The starting design is a 75-residue minibinder that rests its second and third helices, and the loop between them, against strands and loops of an actinomycete [SSU ribosomal protein S18P]-alanine acetyltransferase. All structures and binding effects here are computed predictions, not experimental measurements.

Target sequence: MTGTTPPPDPNTSPSPPDPNTSPSPPDPKTPPPTPSPAAEAFGLTPMTALDVDEVLALEHRLFPQDAWPESFFYDELAHTASGPGAEPTRRYWVARDAGGRLAGYAGMMCVLPLADVQTLAVAPESQGHGLGTRLLGLLISSAREQSAEQILLEVRSDNPGAQALYRREGFSHIHTRAQYYPDGEDALIMAKPLIDLTAPSSAADLRSPFT

Starting design: MKSLEEHIEEWKGMNKKQLADQIQIFTSRVKNVIDRLEYHPSPTGEPDPLTQLYIDVVKANAERVEEAVKIYESK

This is the structural model for those sequences.
């Protein structure tokens, strides 16, 4: 399950993730130790249109009731390029194992001052190797490079393992959207600050929702 | 994000082409965040903290569009 699932256009609504399963970050009971050689064996590259067929196949395995439609992936990828002097509003990545097989993917929207995780998924056979942490770290680093002041995600309230991972990575709960998922489960909105607050009333106080 | 005053100072030093690019950037940002609001409405229909955060981002970027257009017109 990704931390965020955008709805489709107004004439259709996507189902939330499968109520009997939630995609979780890598195995929450056995968090990976310090990044290992196995974690470094995955190759992380920007997602392109050539990846979409494989990404869709994994998306349907992980979210059989709530997979993003193919068109939505292409729409997101269209925003990964921008004109001169502009940063793209979307950044998407794929992870592949040594055999070239898709192991995971992640993506975010960044509109300053805010970044928002759109998706983060790891194939079941690739879990337990720190890949989810590595993908999340890539999104955080990318948001910092774009000068985002915070990064947000959504996570199921019944997924304490994912919540623990996000808390360890510096996210904290800021809001609950009741009954967000079709099975009646709440979504926790979690946020991580990306700027260093060294003094009160600094210019960095732009994290305030009212500025 | 730079303050509005900082952006205004930078824009005063730009030519019309550079300003048009700036207007395009901030307009695109407004559009992207409005699309996000459309896909993630508050469950109650009333603004919640997440919705309000997105609204504030829209307002900040829309204000930049308006000010950049004023400077563009003055060139």
């Amino acid at each position: 399950m990704t931390g965020t699932t955008p709805p489709p256009d107004p004439n259709t609504s996507p189902s939330p993730p499968d109520p009997n399963t939630s995609p979780s970050p890598p195995d929450p009971k056995t968090p990976p130790p310090t990044p290992s050689p196995a974690a470094e064996a995955f190759g992380l590259t920007p997602m392109t249109a050539l990846d979409v067929d494989e990404v869709l196949a994994l998306e349907h395995r992980l979210f059989p009731q709530d997979a993003w439609p193919e068109s939505f992936f292409y729409d997101e990828l269209a925003h990964t390029a921008s004109g001169p002097g502009a940063e793209p509003t979307r950044r998407y990545w794929v992870a592949r194992d040594a055999g070239g097989r898709l192991a995971g993917y992640a993506g975010m929207m960044c509109v300053l001052p805010l970044a928002d995780v759109q998706t983060l998924a790891v194939a079941p056979e690739s879990q337990g190797h720190g890949l989810g942490t590595r993908l999340l770290g890539l999104l955080i680093s990318s948001a910092r490079e774009q000068s985002a002041e915070q990064i947000l995600l959504e996570v199921r309230s019944d997924n304490p393992g994912a919540q623990a991972l996000y808390r360890r990575e510096g996210f904290s709960h800021i809001h609950t959207r009741a009954q967000y998922y079709p099975d009646g489960e709440d979504a926790l909105i979690m946020a991580k600050p990306l700027i260093d607050l060294t003094a009160p009333s600094s210019a960095a106080d732009l994290r305030s929702p009212f500025t | 994000m730079k303050s509005l005053e900082e952006h205004i100072e930078e824009w005063k030093g730009m030519n019309k082409k550079q300003l048009a690019d700036q207007i395009q950037i901030f307009t695109s940002r407004v559009k992207n965040v409005i699309d996000r609001l459309e896909y993630h409405p508050s469950p109650t229909g009333e603004p919640d903290p997440l919705t309000q955060l997105y609204i504030d981002v829209v307002k900040a970027n829309a204000e930049r569009v308006e000010e950049a257009v004023k400077i563009y017109e003055s060139k």

On binder helix 2, R29 and V33 lie against target V111, and R36 forms a salt bridge with target D116. In the connecting loop, D48 engages target H175 and R177. Helix 3 sets L50 against target R177 and I189, and runs past target L112, P113 and L114. This design is the current lead until a variant surpasses it.

If M at binder position 1 becomes S, the variant is predicted to roughly match the current lead. Methionine lies against target L112 and P113, with a backbone hydrogen bond to E149; serine settles beside target S147 in a shifted pose. The terminus appears adaptable, but without a gain the mutation is not kept.

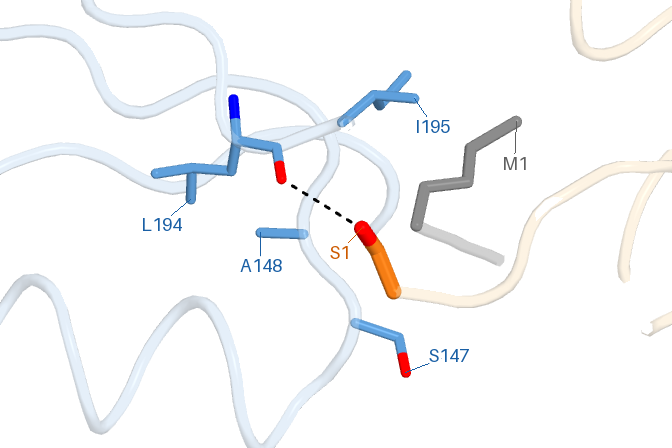
M to S at position 1 near target S147 and A148, with the old side chain gray, the new one orange and target residues blue. In every panel, a dashed line is a polar contact in that particular model; the text counts only contacts that most of the models share.

Consider Y to F at position 39, which tends to leave predicted binding alone. This helix 2 tyrosine meets target P7, P8 and D9, whereas phenylalanine only grazes target Y180. Neither the hydroxyl nor those contacts seem essential, and the current lead stands.

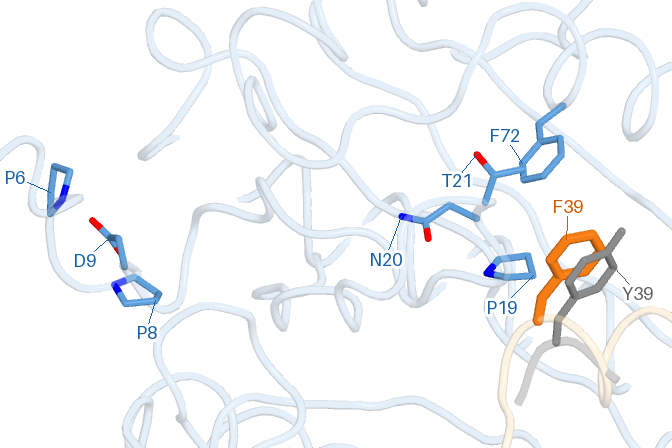
Y to F at position 39, with target P6, P8 and D9.

For the variant with L to N at position 50, predicted binding strength shrinks. Leucine fits against target R177 and I189, while the asparagine variant cannot be placed reliably. A short polar amide is probably a poor substitute in this hydrophobic contact, so leucine stays.

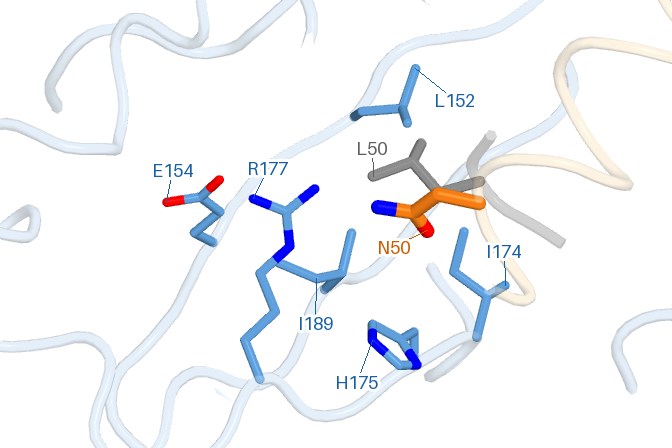
L to N at position 50, with target L152, R177 and I189.

If I at position 25 becomes T, the variant is expected to bind about as well as the current lead. Both side chains reach from helix 2 to target A86, suggesting that this loop contact accepts a smaller, more polar branched residue. Isoleucine is retained.

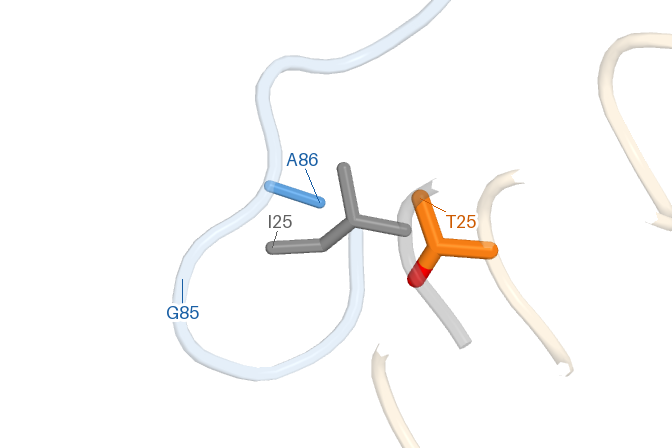
I to T at position 25, with target G85 and A86.

Consider N to S at position 61, which worsens modelled binding. From helix 3, asparagine hydrogen-bonds to the backbone of target L112. Serine may be too short to do so, although the variant gives no dependable pose in which to check. The mutation is dropped.

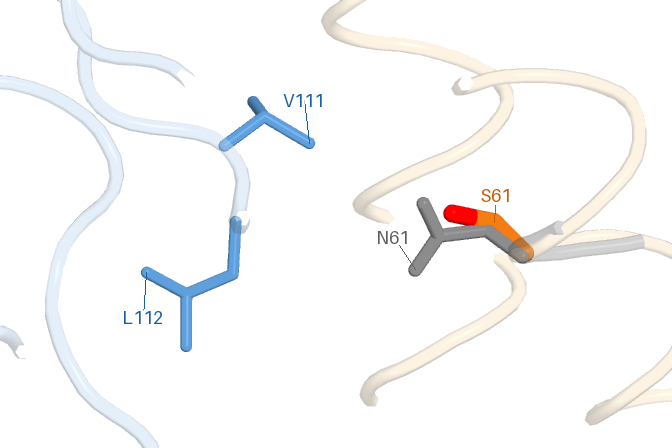
N to S at position 61, with target V111 and L112.

With D to T at position 48, computed binding weakens. The loop aspartate hydrogen-bonds to target H175 and forms a salt bridge with R177. The variant's placement is uncertain, but neutral threonine cannot supply that charge pairing, a likely reason for the loss. Aspartate stays.

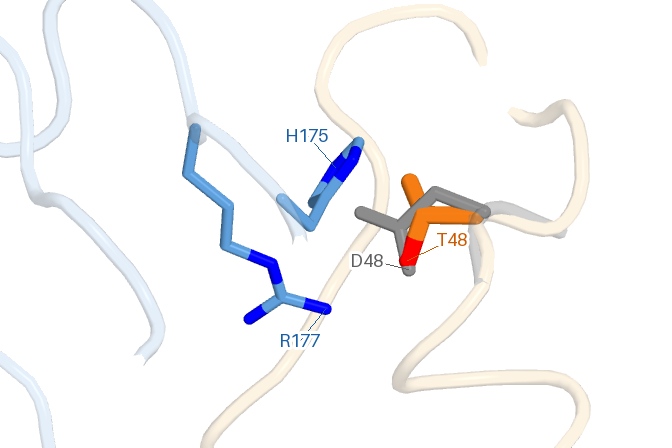
D to T at position 48, with target H175 and R177.

If L at position 50 becomes R, the current lead remains the better predicted binder. No reliable arrangement emerges for the variant. Arginine would bring a positive charge toward target R177 and the nonpolar I189, so, like asparagine, it probably mismatches the surface that leucine covers.

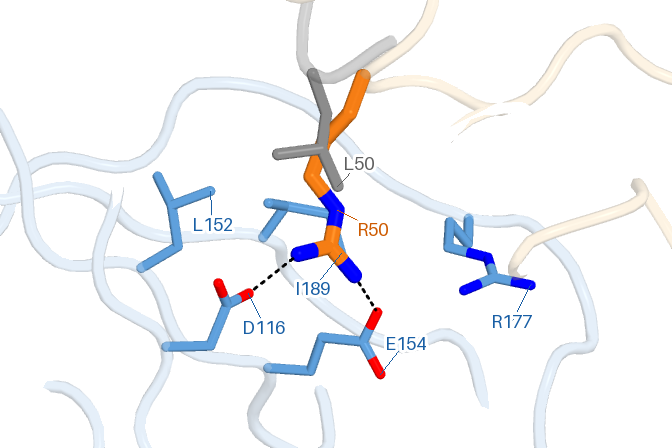
L to R at position 50, with target D116, R177 and I189.

Consider V to F at position 33, which greatly improves predicted binding. Valine reaches only target V111, whereas the ring extends from helix 2 across V111, P113 and L114. Covering more of this hydrophobic patch plausibly explains the gain. The pose also shifts: binder D21 acquires a hydrogen bond to the backbone of target G85, while binder N32 loses its bond to target R90. This variant becomes the current lead.

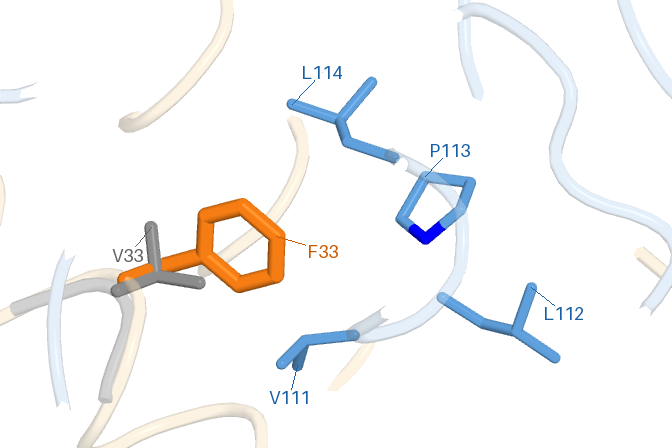
V to F at position 33, with target V111, L112, P113 and L114.

For the variant with L to F at position 53, predicted binding strength falls sharply. In the current lead, this helix 3 leucine touches target L114 and P209; phenylalanine adds P113, S208 and F210. However, the binder moves, its Y54 leaves target L114, and its M1 loses a backbone hydrogen bond to target S147. The extra bulk may disturb the wider fit, and leucine is kept.

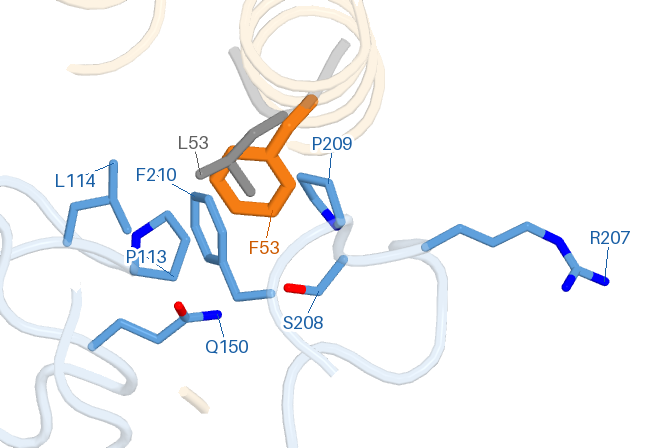
L to F at position 53, with target P113, L114, P209 and F210.

If L at position 50 becomes Y, the current lead is expected to remain much the better binder. Leucine now rests on target I189, and tyrosine also reaches L152, H175 and R177. The pose changes, and binder H40 no longer lies against target R177. Together with the asparagine and arginine variants, this suggests a site suited to a nonpolar side chain of moderate size.

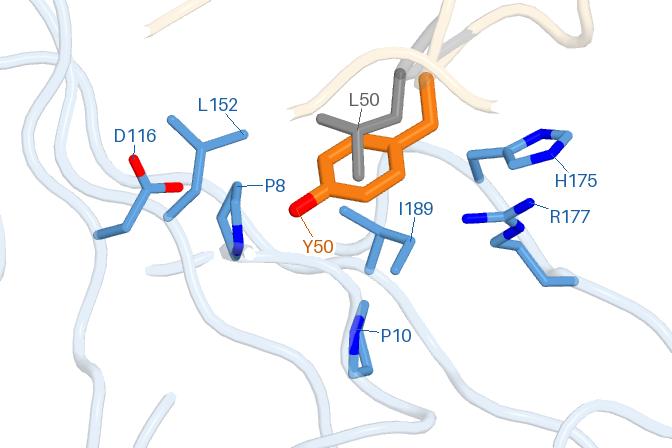
L to Y at position 50, with target L152, H175, R177 and I189.

Consider D to R at position 21, which reduces computed binding. The helix 2 aspartate nestles against target P84 and G85 and hydrogen-bonds to the G85 backbone; arginine finds no lasting contact. This loop probably favors a short hydrogen-bond acceptor over a long donor, and aspartate remains.

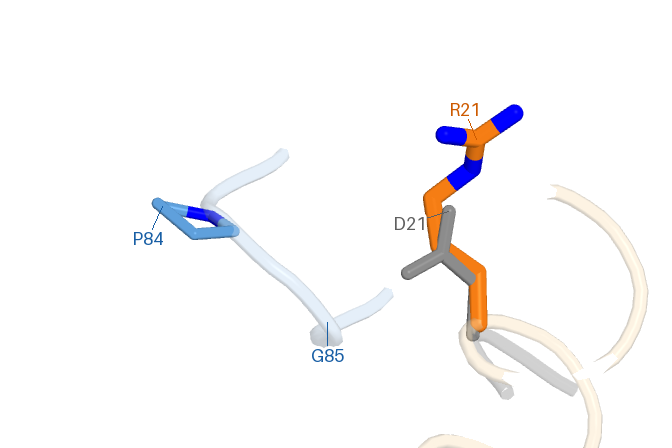
D to R at position 21, with target P84 and G85.

For the variant with V to A at position 57, predicted binding strength grows. Both residues contact target P113, but the pose adjusts and binder L53 eases away from target L114. The contacts do not explain the gain, though a smaller side chain may let helix 3 settle more comfortably. A57 joins F33 in the current lead.

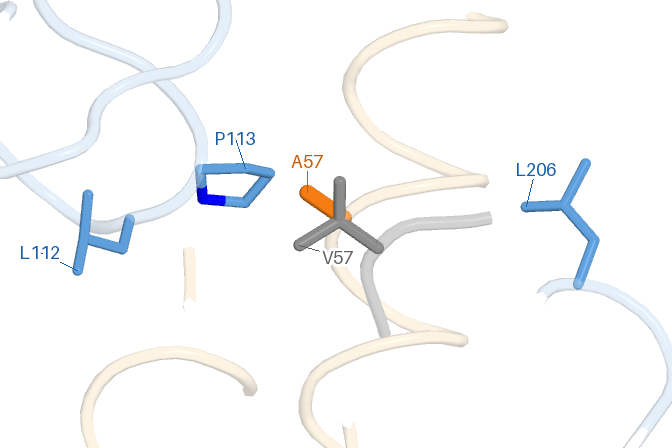
V to A at position 57, with target L112 and P113.

If Y at position 54 becomes W, the variant is predicted to outperform the current lead. Tyrosine on helix 3 lies against target L114, while tryptophan only brushes L114 and R177. In the shifted pose, binder P43 gains contact with target R177, so the benefit of the larger ring may be indirect. W54 is carried forward.

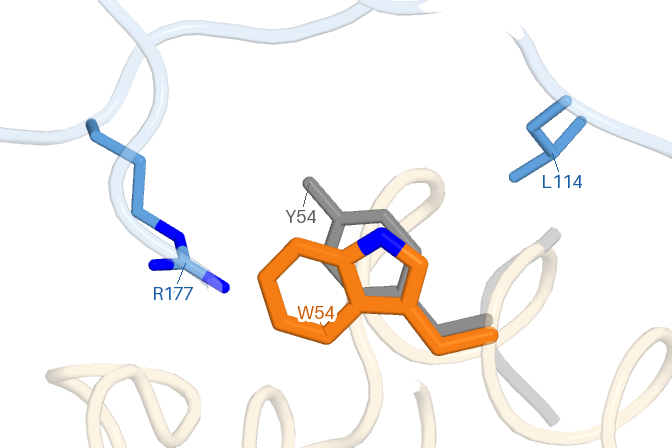
Y to W at position 54, with target L114 and R177.

Consider M to S at position 1 in this new background, which leaves modelled binding about the same. Serine gives up methionine's packing against target L112, but keeps the backbone hydrogen bond to S147 and still bonds to E149. The hydrophobic side chain again seems dispensable, and the current lead is unchanged.

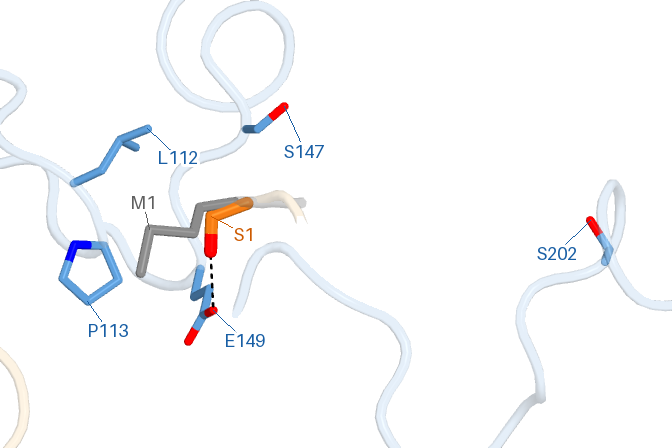
M to S at position 1, with target L112, S147 and E149.

With L to F at position 53 made in the current lead, predicted binding drops steeply. Leucine now only skims target L114, Q150, L152 and I174, yet the phenylalanine variant cannot be positioned with confidence. Light contact apparently need not mean room for a ring, so leucine stays.

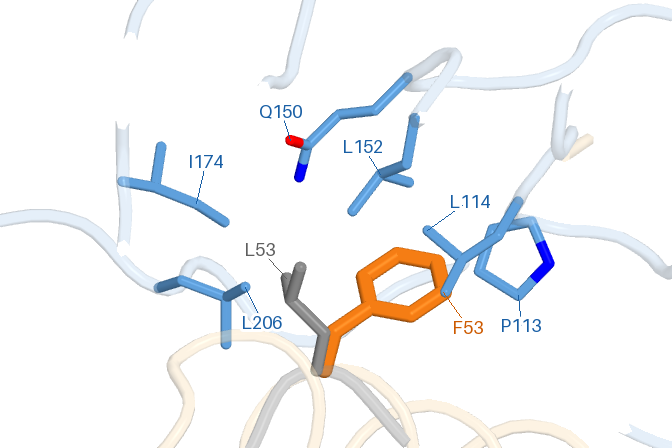
L to F at position 53, with target L114, Q150, L152 and I174.

If K at position 17 becomes F, predicted binding is about level with the current lead. This helix 2 lysine scarcely reaches target P84, and phenylalanine makes no consistent contact. The position seems too peripheral for a hydrophobic ring to help, and lysine is kept.

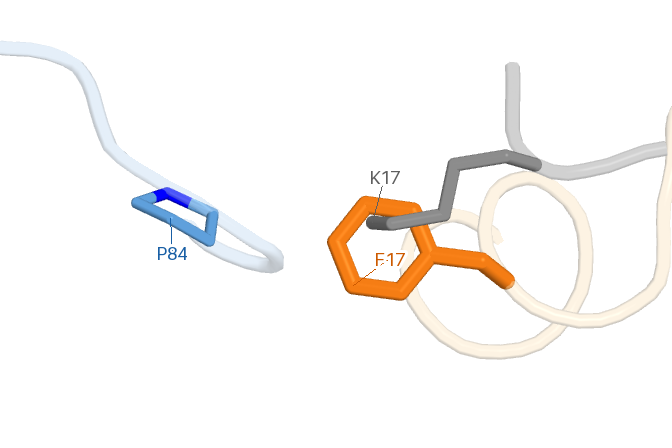
K to F at position 17, with target P84.

Consider T to Y at position 51, which worsens predicted binding. Threonine on helix 3 lightly touches target R177, while tyrosine has no stable partner. Target R177 also loses its hydrogen bond with the binder's H40 backbone, its packing with P43 and its salt bridge with D48. The bulky ring probably unsettles this network, and the mutation is set aside.

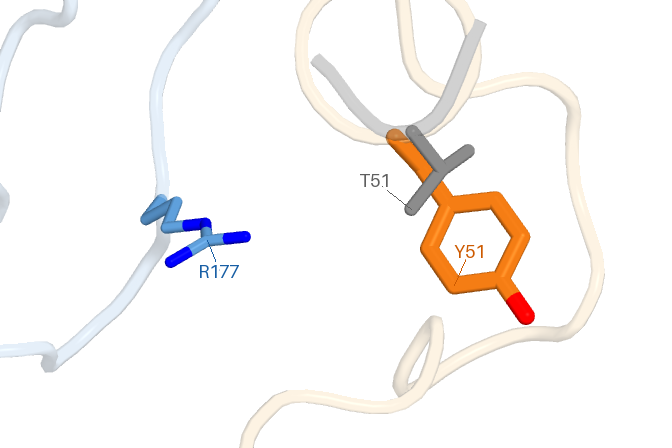
T to Y at position 51, with target R177.

The best design in the series combines V to F at position 33, Y to W at position 54 and V to A at position 57. It is predicted to bind far better than the start, with a confidently modelled interface.

Final design: MKSLEEHIEEWKGMNKKQLADQIQIFTSRVKNFIDRLEYHPSPTGEPDPLTQLWIDAVKANAERVEEAVKIYESK

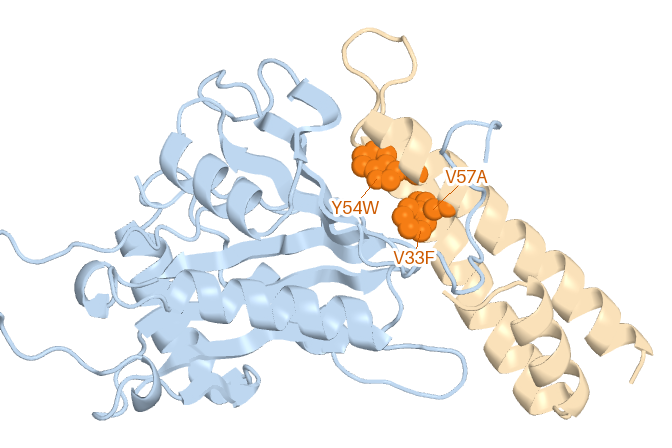
The whole final complex, with the target pale blue, the binder pale orange and the side chains that differ from the start as orange spheres.

Against this target, the predictions favor an aromatic ring at binder position 33 to cover the hydrophobic stretch from target V111 to L114. Around it they prefer a small alanine at 57, tryptophan at 54, and asparagine at 61 to reach the target L112 backbone. Elsewhere they favor leucine at 50 against target I189, aspartate at 48 for target H175 and R177, and aspartate at 21 for the target G85 backbone. Binder R29 and R36 add modelled salt bridges to target E87 and D116, though no variant tests them.

Binder positions 1, 17, 25 and 39 appear to tolerate the mutations tried. The predictions disfavor aromatic bulk at 50, 51 and 53, polar or charged residues at 50, and replacements that give up the polar contacts at 21, 48 and 61. They reward a larger side chain only at particular sites, and touching more of the target is not enough by itself.